Design review of a minibinder against a Pinibacter SRPBCC domain-containing protein

The site on this target, an SRPBCC domain-containing protein from Pinibacter, posed a problem of mixed chemistry. Aromatic and methionine side chains, which favor burial, shared the surface with many acidic groups and a few lysines, which are costly to remove from water without a polar partner. A 76-residue helical minibinder had to accommodate both. All structures and binding effects described here were computed, and none was measured.

Target sequence: MERGTIKKSIDVKAPASKVWNVLTQDKFNRIWYAAFMEGSYAVTDWQQGSKVTFLDGDKNGVFGKIVELKPNEKISMRYEGVVENGQETTTSDDAKQWIGATEIYSLSNTNGNTSILVELEGPVKFMEMCTPLWDKALQKIKGLSEE

Starting binder: NSFLEKLGFSKEEQEMLRSNKKYYKKRFEESGGEGNAGKFSDSDDISEEELEKLLEFMEEHYPLQERFLMKFLEDR

Folding the sequences together gives this model.
């Protein structure tokens, strides 16, 4: 399957712990995930090795695992399939594009400010569509973190 | 003056739709065997009929992708 990539960064005038909360707390997720699809949220305990599922309001989305989690430093996820109307699948045409896709957040902290690097590899047409949406999402993350 | 321009899509949105047509044309032809060959033109542009066929195919085979594409179309 063809893969596309997204690699974007943003500088945030806030400590890494605050950025971490914006990336991982449900109340913040629901705000900045809306850049991609209104009503979206995550189902996970944000622990290394745990399942993570991203869903919209109609329970469509993607699921995978958190393969590395270093608090205030890094979240690395690998996708395993999609969710269609609340039902996980690994065999649909969509699912086949998502298996093995990755999403990585890296935070680096300098003098109380944080640089966020987001790196995604996934279905090429999905990545193309999401590229400009990530600009909006990162601005939301920045705004929430700097409050 | 393309169909997409008349609907008010930005240049970026138009290019995204044209790119999706090109990509999924190949998938459409592969999924339906010989009966699907030639159903989409080789043109870089997309007609209303072609857009409808593209969305129908994506809804059946790539519903997550189609849902995000419909988000772009919703906001014109």
């Amino acid at each position: 399957m063809e893969r596309g990539t997204i690699k974007k960064s943003i500088d945030v005038k806030a400590p890494a712990s605050k950025v971490w909360n914006v990336l991982t707390q449900d109340k913040f997720n629901r705000i900045w995930y809306a850049a991609f699809m209104e009503g979206s949220y995550a189902v996970t305990d944000w622990q290394q090795g745990s399942k993570v599922t991203f869903l919209d309001g109609d329970k469509n989305g993607v699921f995978g695992k958190i393969v590395e989690l270093k608090p205030n430093e890094k979240i690395s996820m690998r996708y395993e399939g999609v969710v269609e109307n609340g039902q996980e699948t690994t065999t649909s045409d969509d699912a086949k594009q998502w298996i093995g896709a990755t999403e990585i957040y890296s935070l680096s902290n300098t003098n109380g400010n944080t640089s966020i690097l987001v790196e995604l590899e996934g279905p090429v047409k999905f990545m193309e569509m999401c590229t400009p949406l990530w600009d909006k999402a990162l601005q939301k993350i920045k705004g929430l973190s700097e409050e | 003056n393309s169909f997409l321009e008349k609907l008010g899509f930005s240049k970026e949105e138009q290019e995204m739709l044209r790119s999706n047509k090109k990509y999924y044309k190949k998938r459409f032809e592969e999924s339906g065997g010989e009966g699907n060959a030639g159903k989409f033109s080789d043109s870089d542009d997309i007609s209303e009929e072609e857009l409808e066929k593209l969305l129908e195919f994506m809804e059946e085979h790539y519903p997550l992708q189609e849902r995000f594409l419909m988000k772009f179309l919703e906001d014109r």

The starting binder met the target mainly through its fourth helix and the residues just before it, with support from its second helix. Each mutant was made from the current lead, initially this starting design, and compared with it. All mutations were in the binder.

The first mutant combined Q to W at position 65 with R to K at position 67, and scored far below the current lead. In the fourth helix, Q65 had rested against target K125 and F126 and hydrogen-bonded to the latter's backbone, while R67 had formed salt bridges with target D56 and D58. The mutant could not be placed reliably. Since lysine kept the charge, the bulk of tryptophan was a plausible but unproven cause.

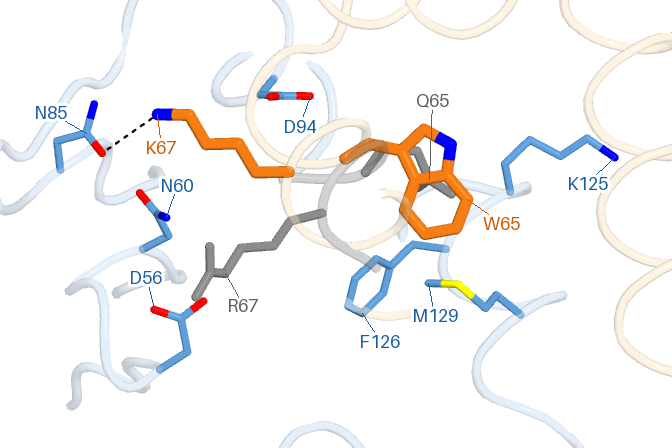
Q to W at position 65 and R to K at position 67 near target D56, K125 and F126, with old side chains gray, new ones orange and target residues blue. Only one of the repeated predictions is pictured each time, with dashes for its possible hydrogen bonds; only those that persist from model to model count as bonds in the text.

F to L at position 68 was predicted to be neutral and was not kept. The ring, on the fourth helix, had lain against target F36, M37 and F126. Leucine touched target F126 and M129, while binder L64 gained contacts with target N60, V82 and D94. A smaller hydrophobic residue apparently sufficed when the nearby packing adjusted.

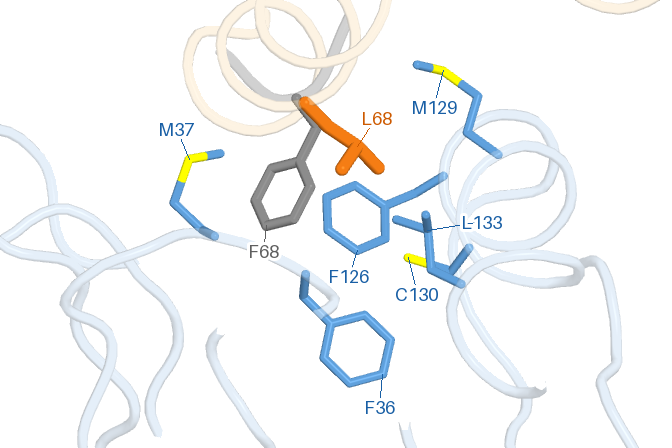
F to L at position 68 among target F36, M37, F126 and M129.

With Q to V at position 65 alone, predicted binding was far weaker. No dependable binding geometry emerged to show what replaced glutamine's contacts with target K125 and F126. Valine branches close to the backbone, which may have suited neither the helix nor the space available.

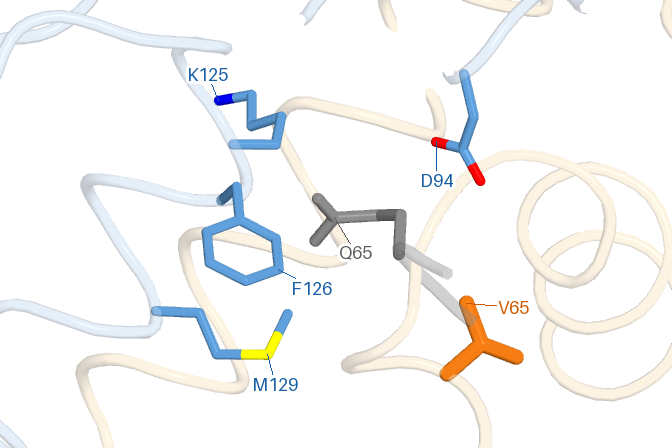
Q to V at position 65, overlaid on the lead's pose near target D94, K125 and F126.

Y to H at position 62 together with Q to M at position 65 was predicted to be deleterious. Binder Y62, in the loop before the fourth helix, had covered target D93, D94 and Q97. Histidine offered less surface, and methionine could not donate glutamine's hydrogen bond, but the modelled complex was too uncertain to implicate either.

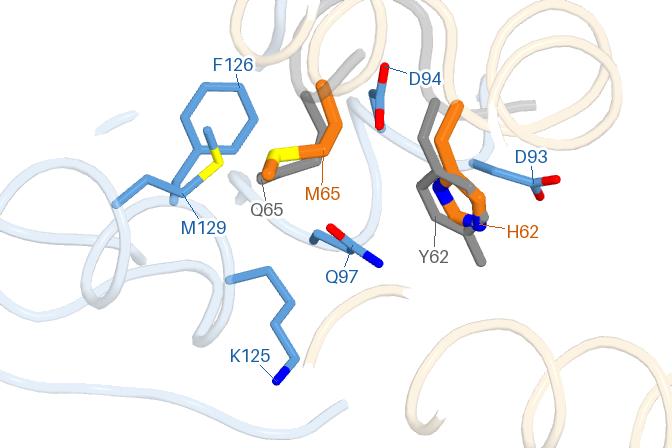
Y to H at position 62 and Q to M at position 65 with target D93, D94, Q97 and F126.

Y to K at position 62 was predicted to weaken binding greatly. A positive charge might have seemed a good match for target D93 and D94, yet the mutant found no well-defined placement. This suggested that the shape and packing of tyrosine mattered more than charge complementarity.

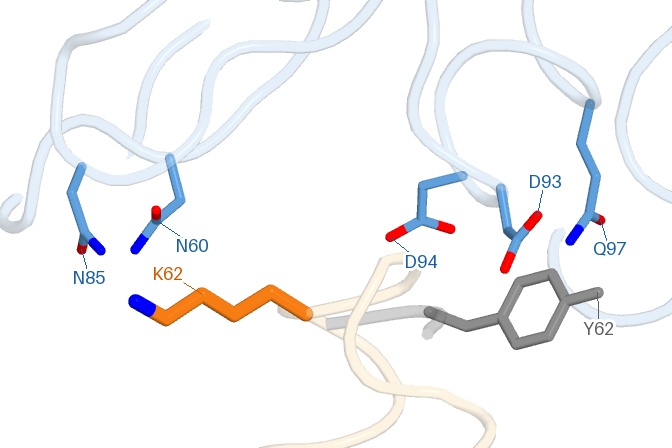
Y to K at position 62, overlaid on the lead's pose beside target D93, D94 and Q97.

Q to D at position 65 scored far below the current lead. Aspartate could not donate a hydrogen bond to the backbone of target F126, is a poor helix former, and would have brought negative charge near target D94. Without a trustworthy structure, these remained possible explanations only.

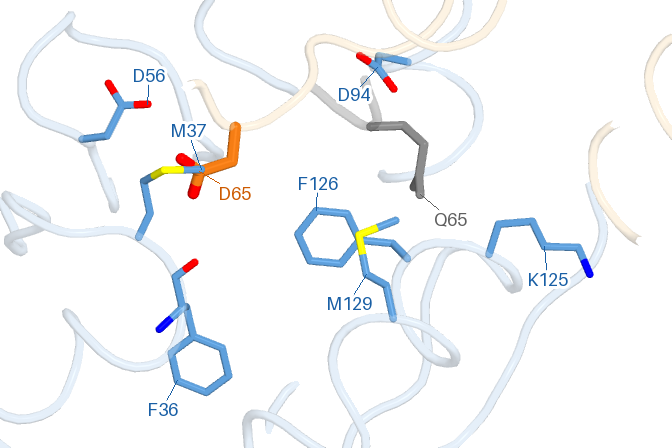
Q to D at position 65, overlaid on the lead's pose near target D94, K125 and F126.

A mutant carrying Y to R at position 62, P to E at position 63 and L to M at position 69 had much weaker predicted binding. Besides removing the loop tyrosine, it altered the residues that had touched target E84 and M129. Glutamate at position 63 may have repelled target E84, although the placement was unreliable and the effects could not be separated.

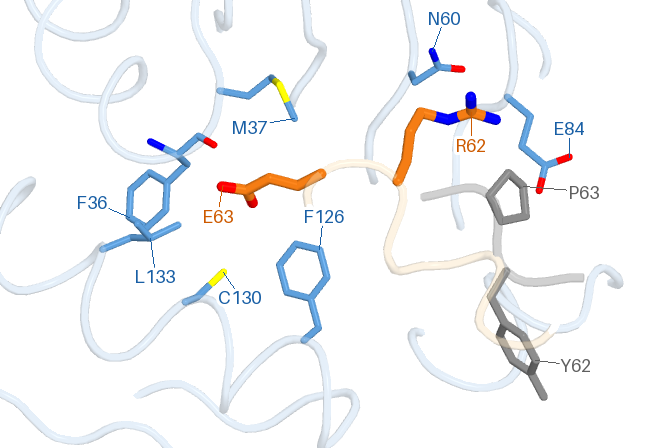
Y to R at position 62 and P to E at position 63, overlaid on the lead's pose with target N60, E84 and F126.

P to I at position 63, Q to A at position 65 and R to K at position 67 were together predicted to be very harmful. The original residues, at the start of the fourth helix, had engaged target E84, F126 and the D56 and D58 pair, respectively. No credible arrangement was obtained, and this mutant alone could not show which mutation was responsible.

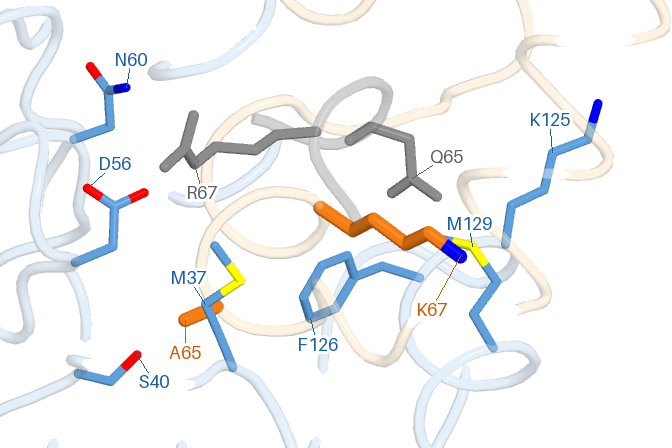
Q to A at position 65 and R to K at position 67 near target M37, D56, N60 and F126.

Predicted binding fell sharply with M to F at position 16, Y to L at position 23 and L to V at position 64. In the second helix, M16 had touched target M129, and Y23 had touched target E2, V124 and K125. Binder L64 had nestled against target G61 and W98. The shorter valine may have underfilled that space, but the new contacts were unresolved and the other mutations could have contributed.

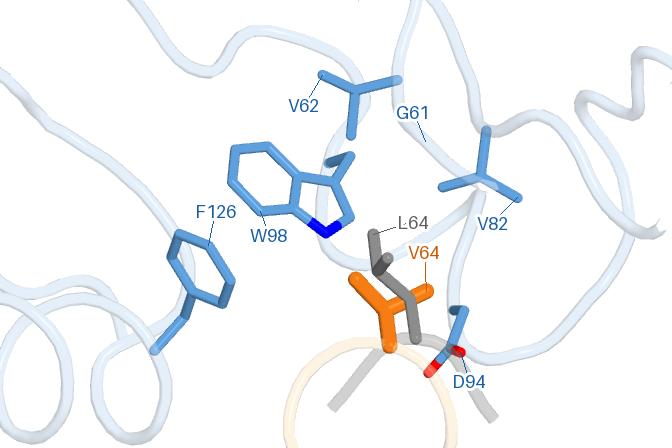
L to V at position 64 among target G61, V82, W98 and F126.

The combination of M to D at position 16, Y to T at position 23 and F to G at position 72 was predicted to be strongly deleterious. Binder M16 and F72 had both leaned on target M129. No firm binding mode was found, perhaps because the mutations stripped away much nonpolar surface and put weaker helix formers in two helices.

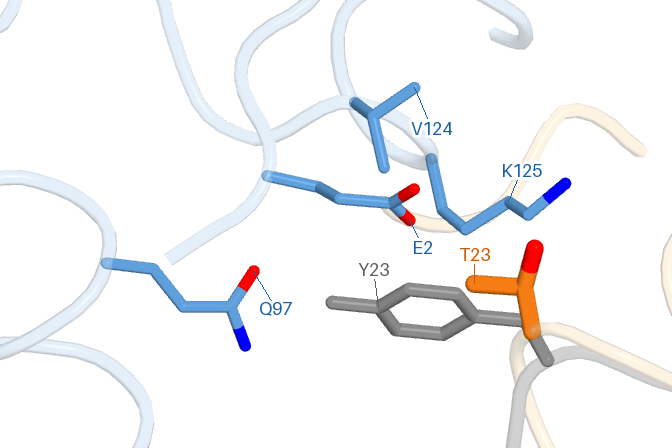
Y to T at position 23, overlaid on the lead's pose beside target E2, Q97, V124 and K125.

N to Y at position 20, paired with R to Y at position 67, scored far below the current lead. Binder N20 had only grazed target K125, whereas R67 had paired with target D56 and D58. Losing that positive charge was a reasonable suspect, though it was not tested alone and the mutant's orientation was uncertain.

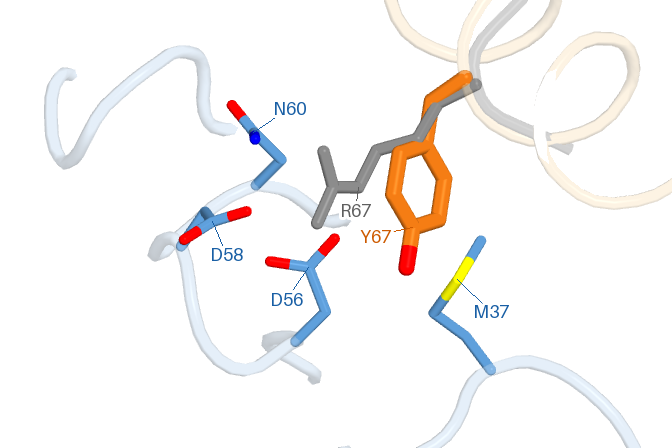
R to Y at position 67, overlaid on the lead's pose near target M37, D56, D58 and N60.

Y to F at position 24, Y to F at position 62 and F to A at position 68 were jointly predicted to weaken binding severely. Binder Y24 had made only marginal contact with target Q97 and K125. Alanine at position 68 would have left target F36, M37 and F126 less covered, but with no reliable complex, the lost tyrosine hydroxyls could not be dismissed.

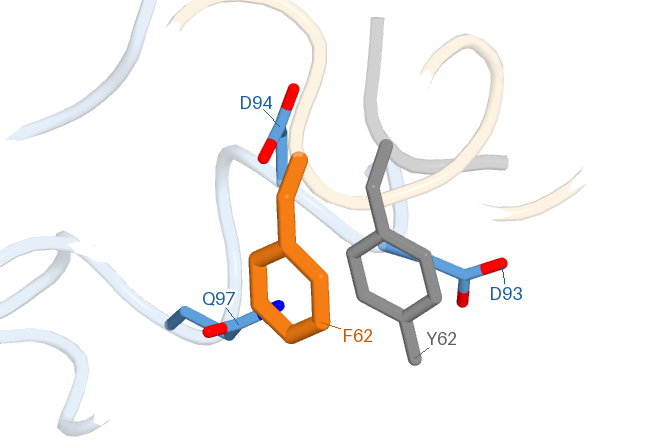
Y to F at position 62, overlaid on the lead's pose beside target D93, D94 and Q97.

For Y to T at position 24, R to N at position 67 and F to I at position 68, predicted binding was again far weaker. The mutant gave up both the charge facing target D56 and D58 and the ring facing the hydrophobic patch. Either loss might have mattered, and the new contacts could not be established.

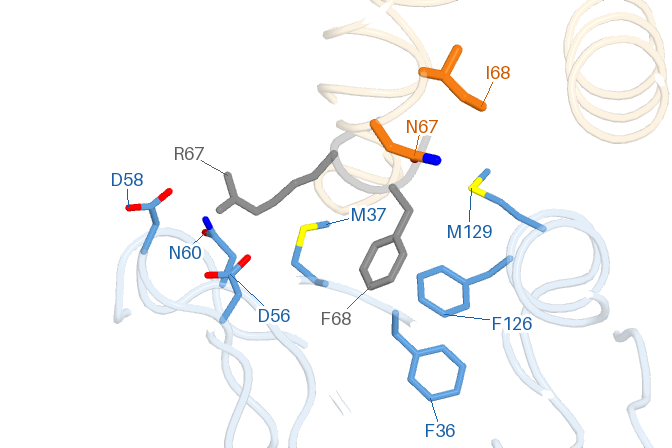
R to N at position 67 and F to I at position 68, overlaid on the lead's pose near target F36, D56, D58 and F126.

E to Q at position 13, Q to A at position 65 and R to K at position 67 were together predicted to be beneficial, and this mutant became the current lead. Binder A65 touched target F126 and made a backbone hydrogen bond to target D94. Binder K67 kept the salt bridges to target D56 and D58 and reached target M37, while binder F68 gained target C130. Position 13 had no persistent contact before or after. No single mutation could be credited, but glutamine's side-chain hydrogen bond at position 65 was evidently dispensable. The earlier mutant with A65 and K67 had differed only in carrying I63 and retaining E13, which pointed to those positions.

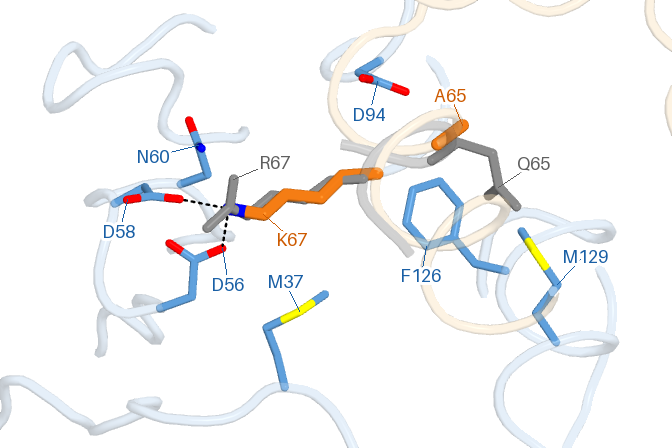
Q to A at position 65 and R to K at position 67 with target M37, D56, D58, D94 and F126.

N to L at position 20 was predicted to strengthen binding and was carried forward. Where asparagine had only brushed target K125, leucine settled against it, probably using the nonpolar stem of the lysine. Elsewhere, binder K71 gained contact with target L133, and the backbone bond from binder A65 to target D94 disappeared.

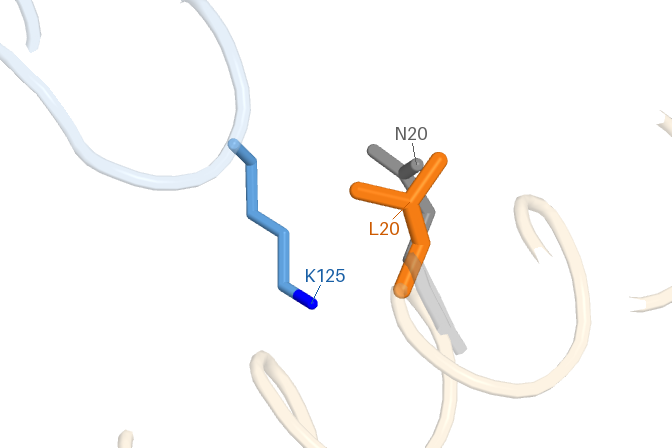
N to L at position 20 beside target K125.

A mutant with Y to I at position 23, F to L at position 72 and D to Q at position 75 scored far below the current lead. Isoleucine still touched target V124 and K125 but lacked the hydrogen bond that tyrosine had by then formed with target Q97. Binder L72 retained target M129, and Q75 traded a salt bridge with target K136 for a hydrogen bond to the backbone of target E38. The binder shifted, and its S19 and H61 lost hydrogen bonds to target K125 and D93. The added packing apparently did not repay these polar losses.

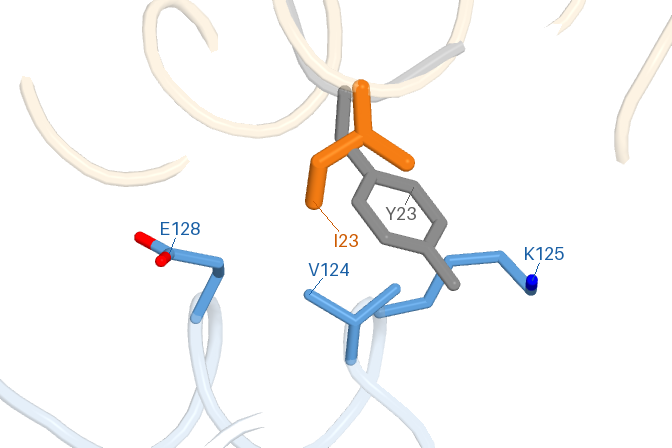
Y to I at position 23 near target V124, K125 and E128, with the old binder overlaid on the new pose.

G to A at position 38 with E to Y at position 66 was predicted to be helpful, and both entered the current lead. Neither position, one in a loop and one in the fourth helix, held a lasting contact with the target before or after, so contacts did not explain the gain. A stiffer loop or less negative charge near an acidic target may have contributed.

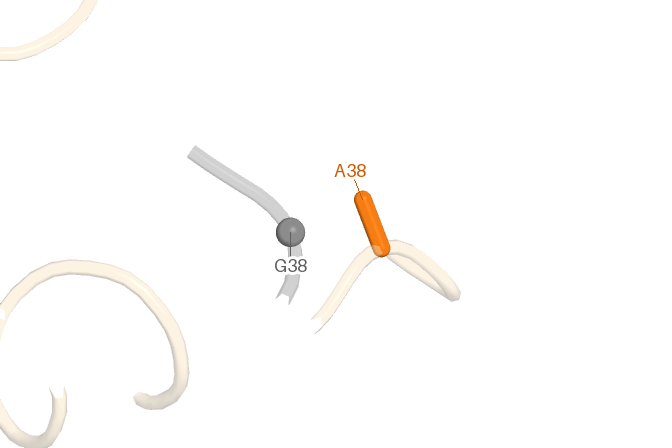
G to A at position 38, with no target residue close enough to be drawn.

P to I at position 63, on its own, was predicted to weaken binding and was not retained. Isoleucine kept the contact with target E84 and added a backbone hydrogen bond to target D94. Binder L64 also gained packing, although binder H61 lost its packing against target D93. These contacts did not readily explain the decline, and proline may have served to set the start of the helix. The result also fit the low score of the earlier mutant containing I63.

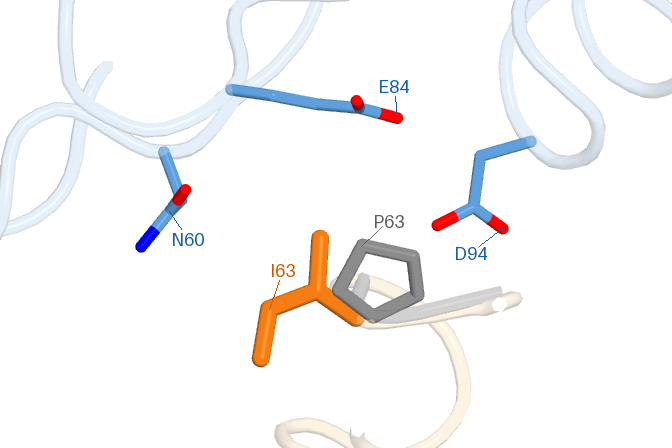
P to I at position 63 near target N60, E84 and D94.

The best design overall carried E to Q at position 13, N to L at position 20, G to A at position 38, Q to A at position 65, E to Y at position 66 and R to K at position 67. It scored far above the starting binder, and its interface was predicted with confidence.

Final binder: NSFLEKLGFSKEQQEMLRSLKKYYKKRFEESGGEGNAAKFSDSDDISEEELEKLLEFMEEHYPLAYKFLMKFLEDR

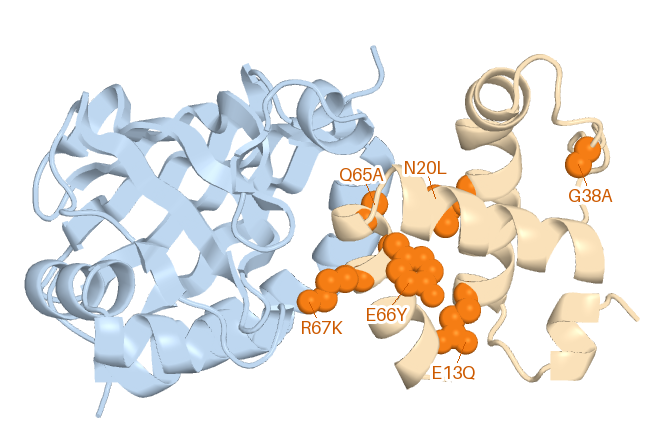
The whole final complex, with the target pale blue, the binder pale orange and side chains that differ from the start as orange spheres.

The predictions favored a hydrophobic center on the binder's fourth helix, with L64 against target G61, W98 and F126, a large nonpolar residue at position 68 beside target F126, and L69 and F72 on target M129. Around it, they favored a positive charge at position 67 for target D56 and D58, tyrosine at position 62 across target D93, D94 and Q97, and proline at position 63. On the second helix, leucine was preferred to asparagine at position 20 against target K125, while M16 helped cover target M129. Binder S19, Y23 and H61 supplied hydrogen bonds to target K125, Q97 and D93, respectively. Position 65 accommodated glutamine or, in combination, alanine.

The clearest things to avoid, from single mutations, were lysine at position 62, isoleucine at position 63, and valine or aspartate at position 65. Less directly, the predictions for combined mutations argued against bulky hydrophobic residues at position 65, an uncharged position 67, replacing Y23, or cutting positions 68 and 72 down to very small residues.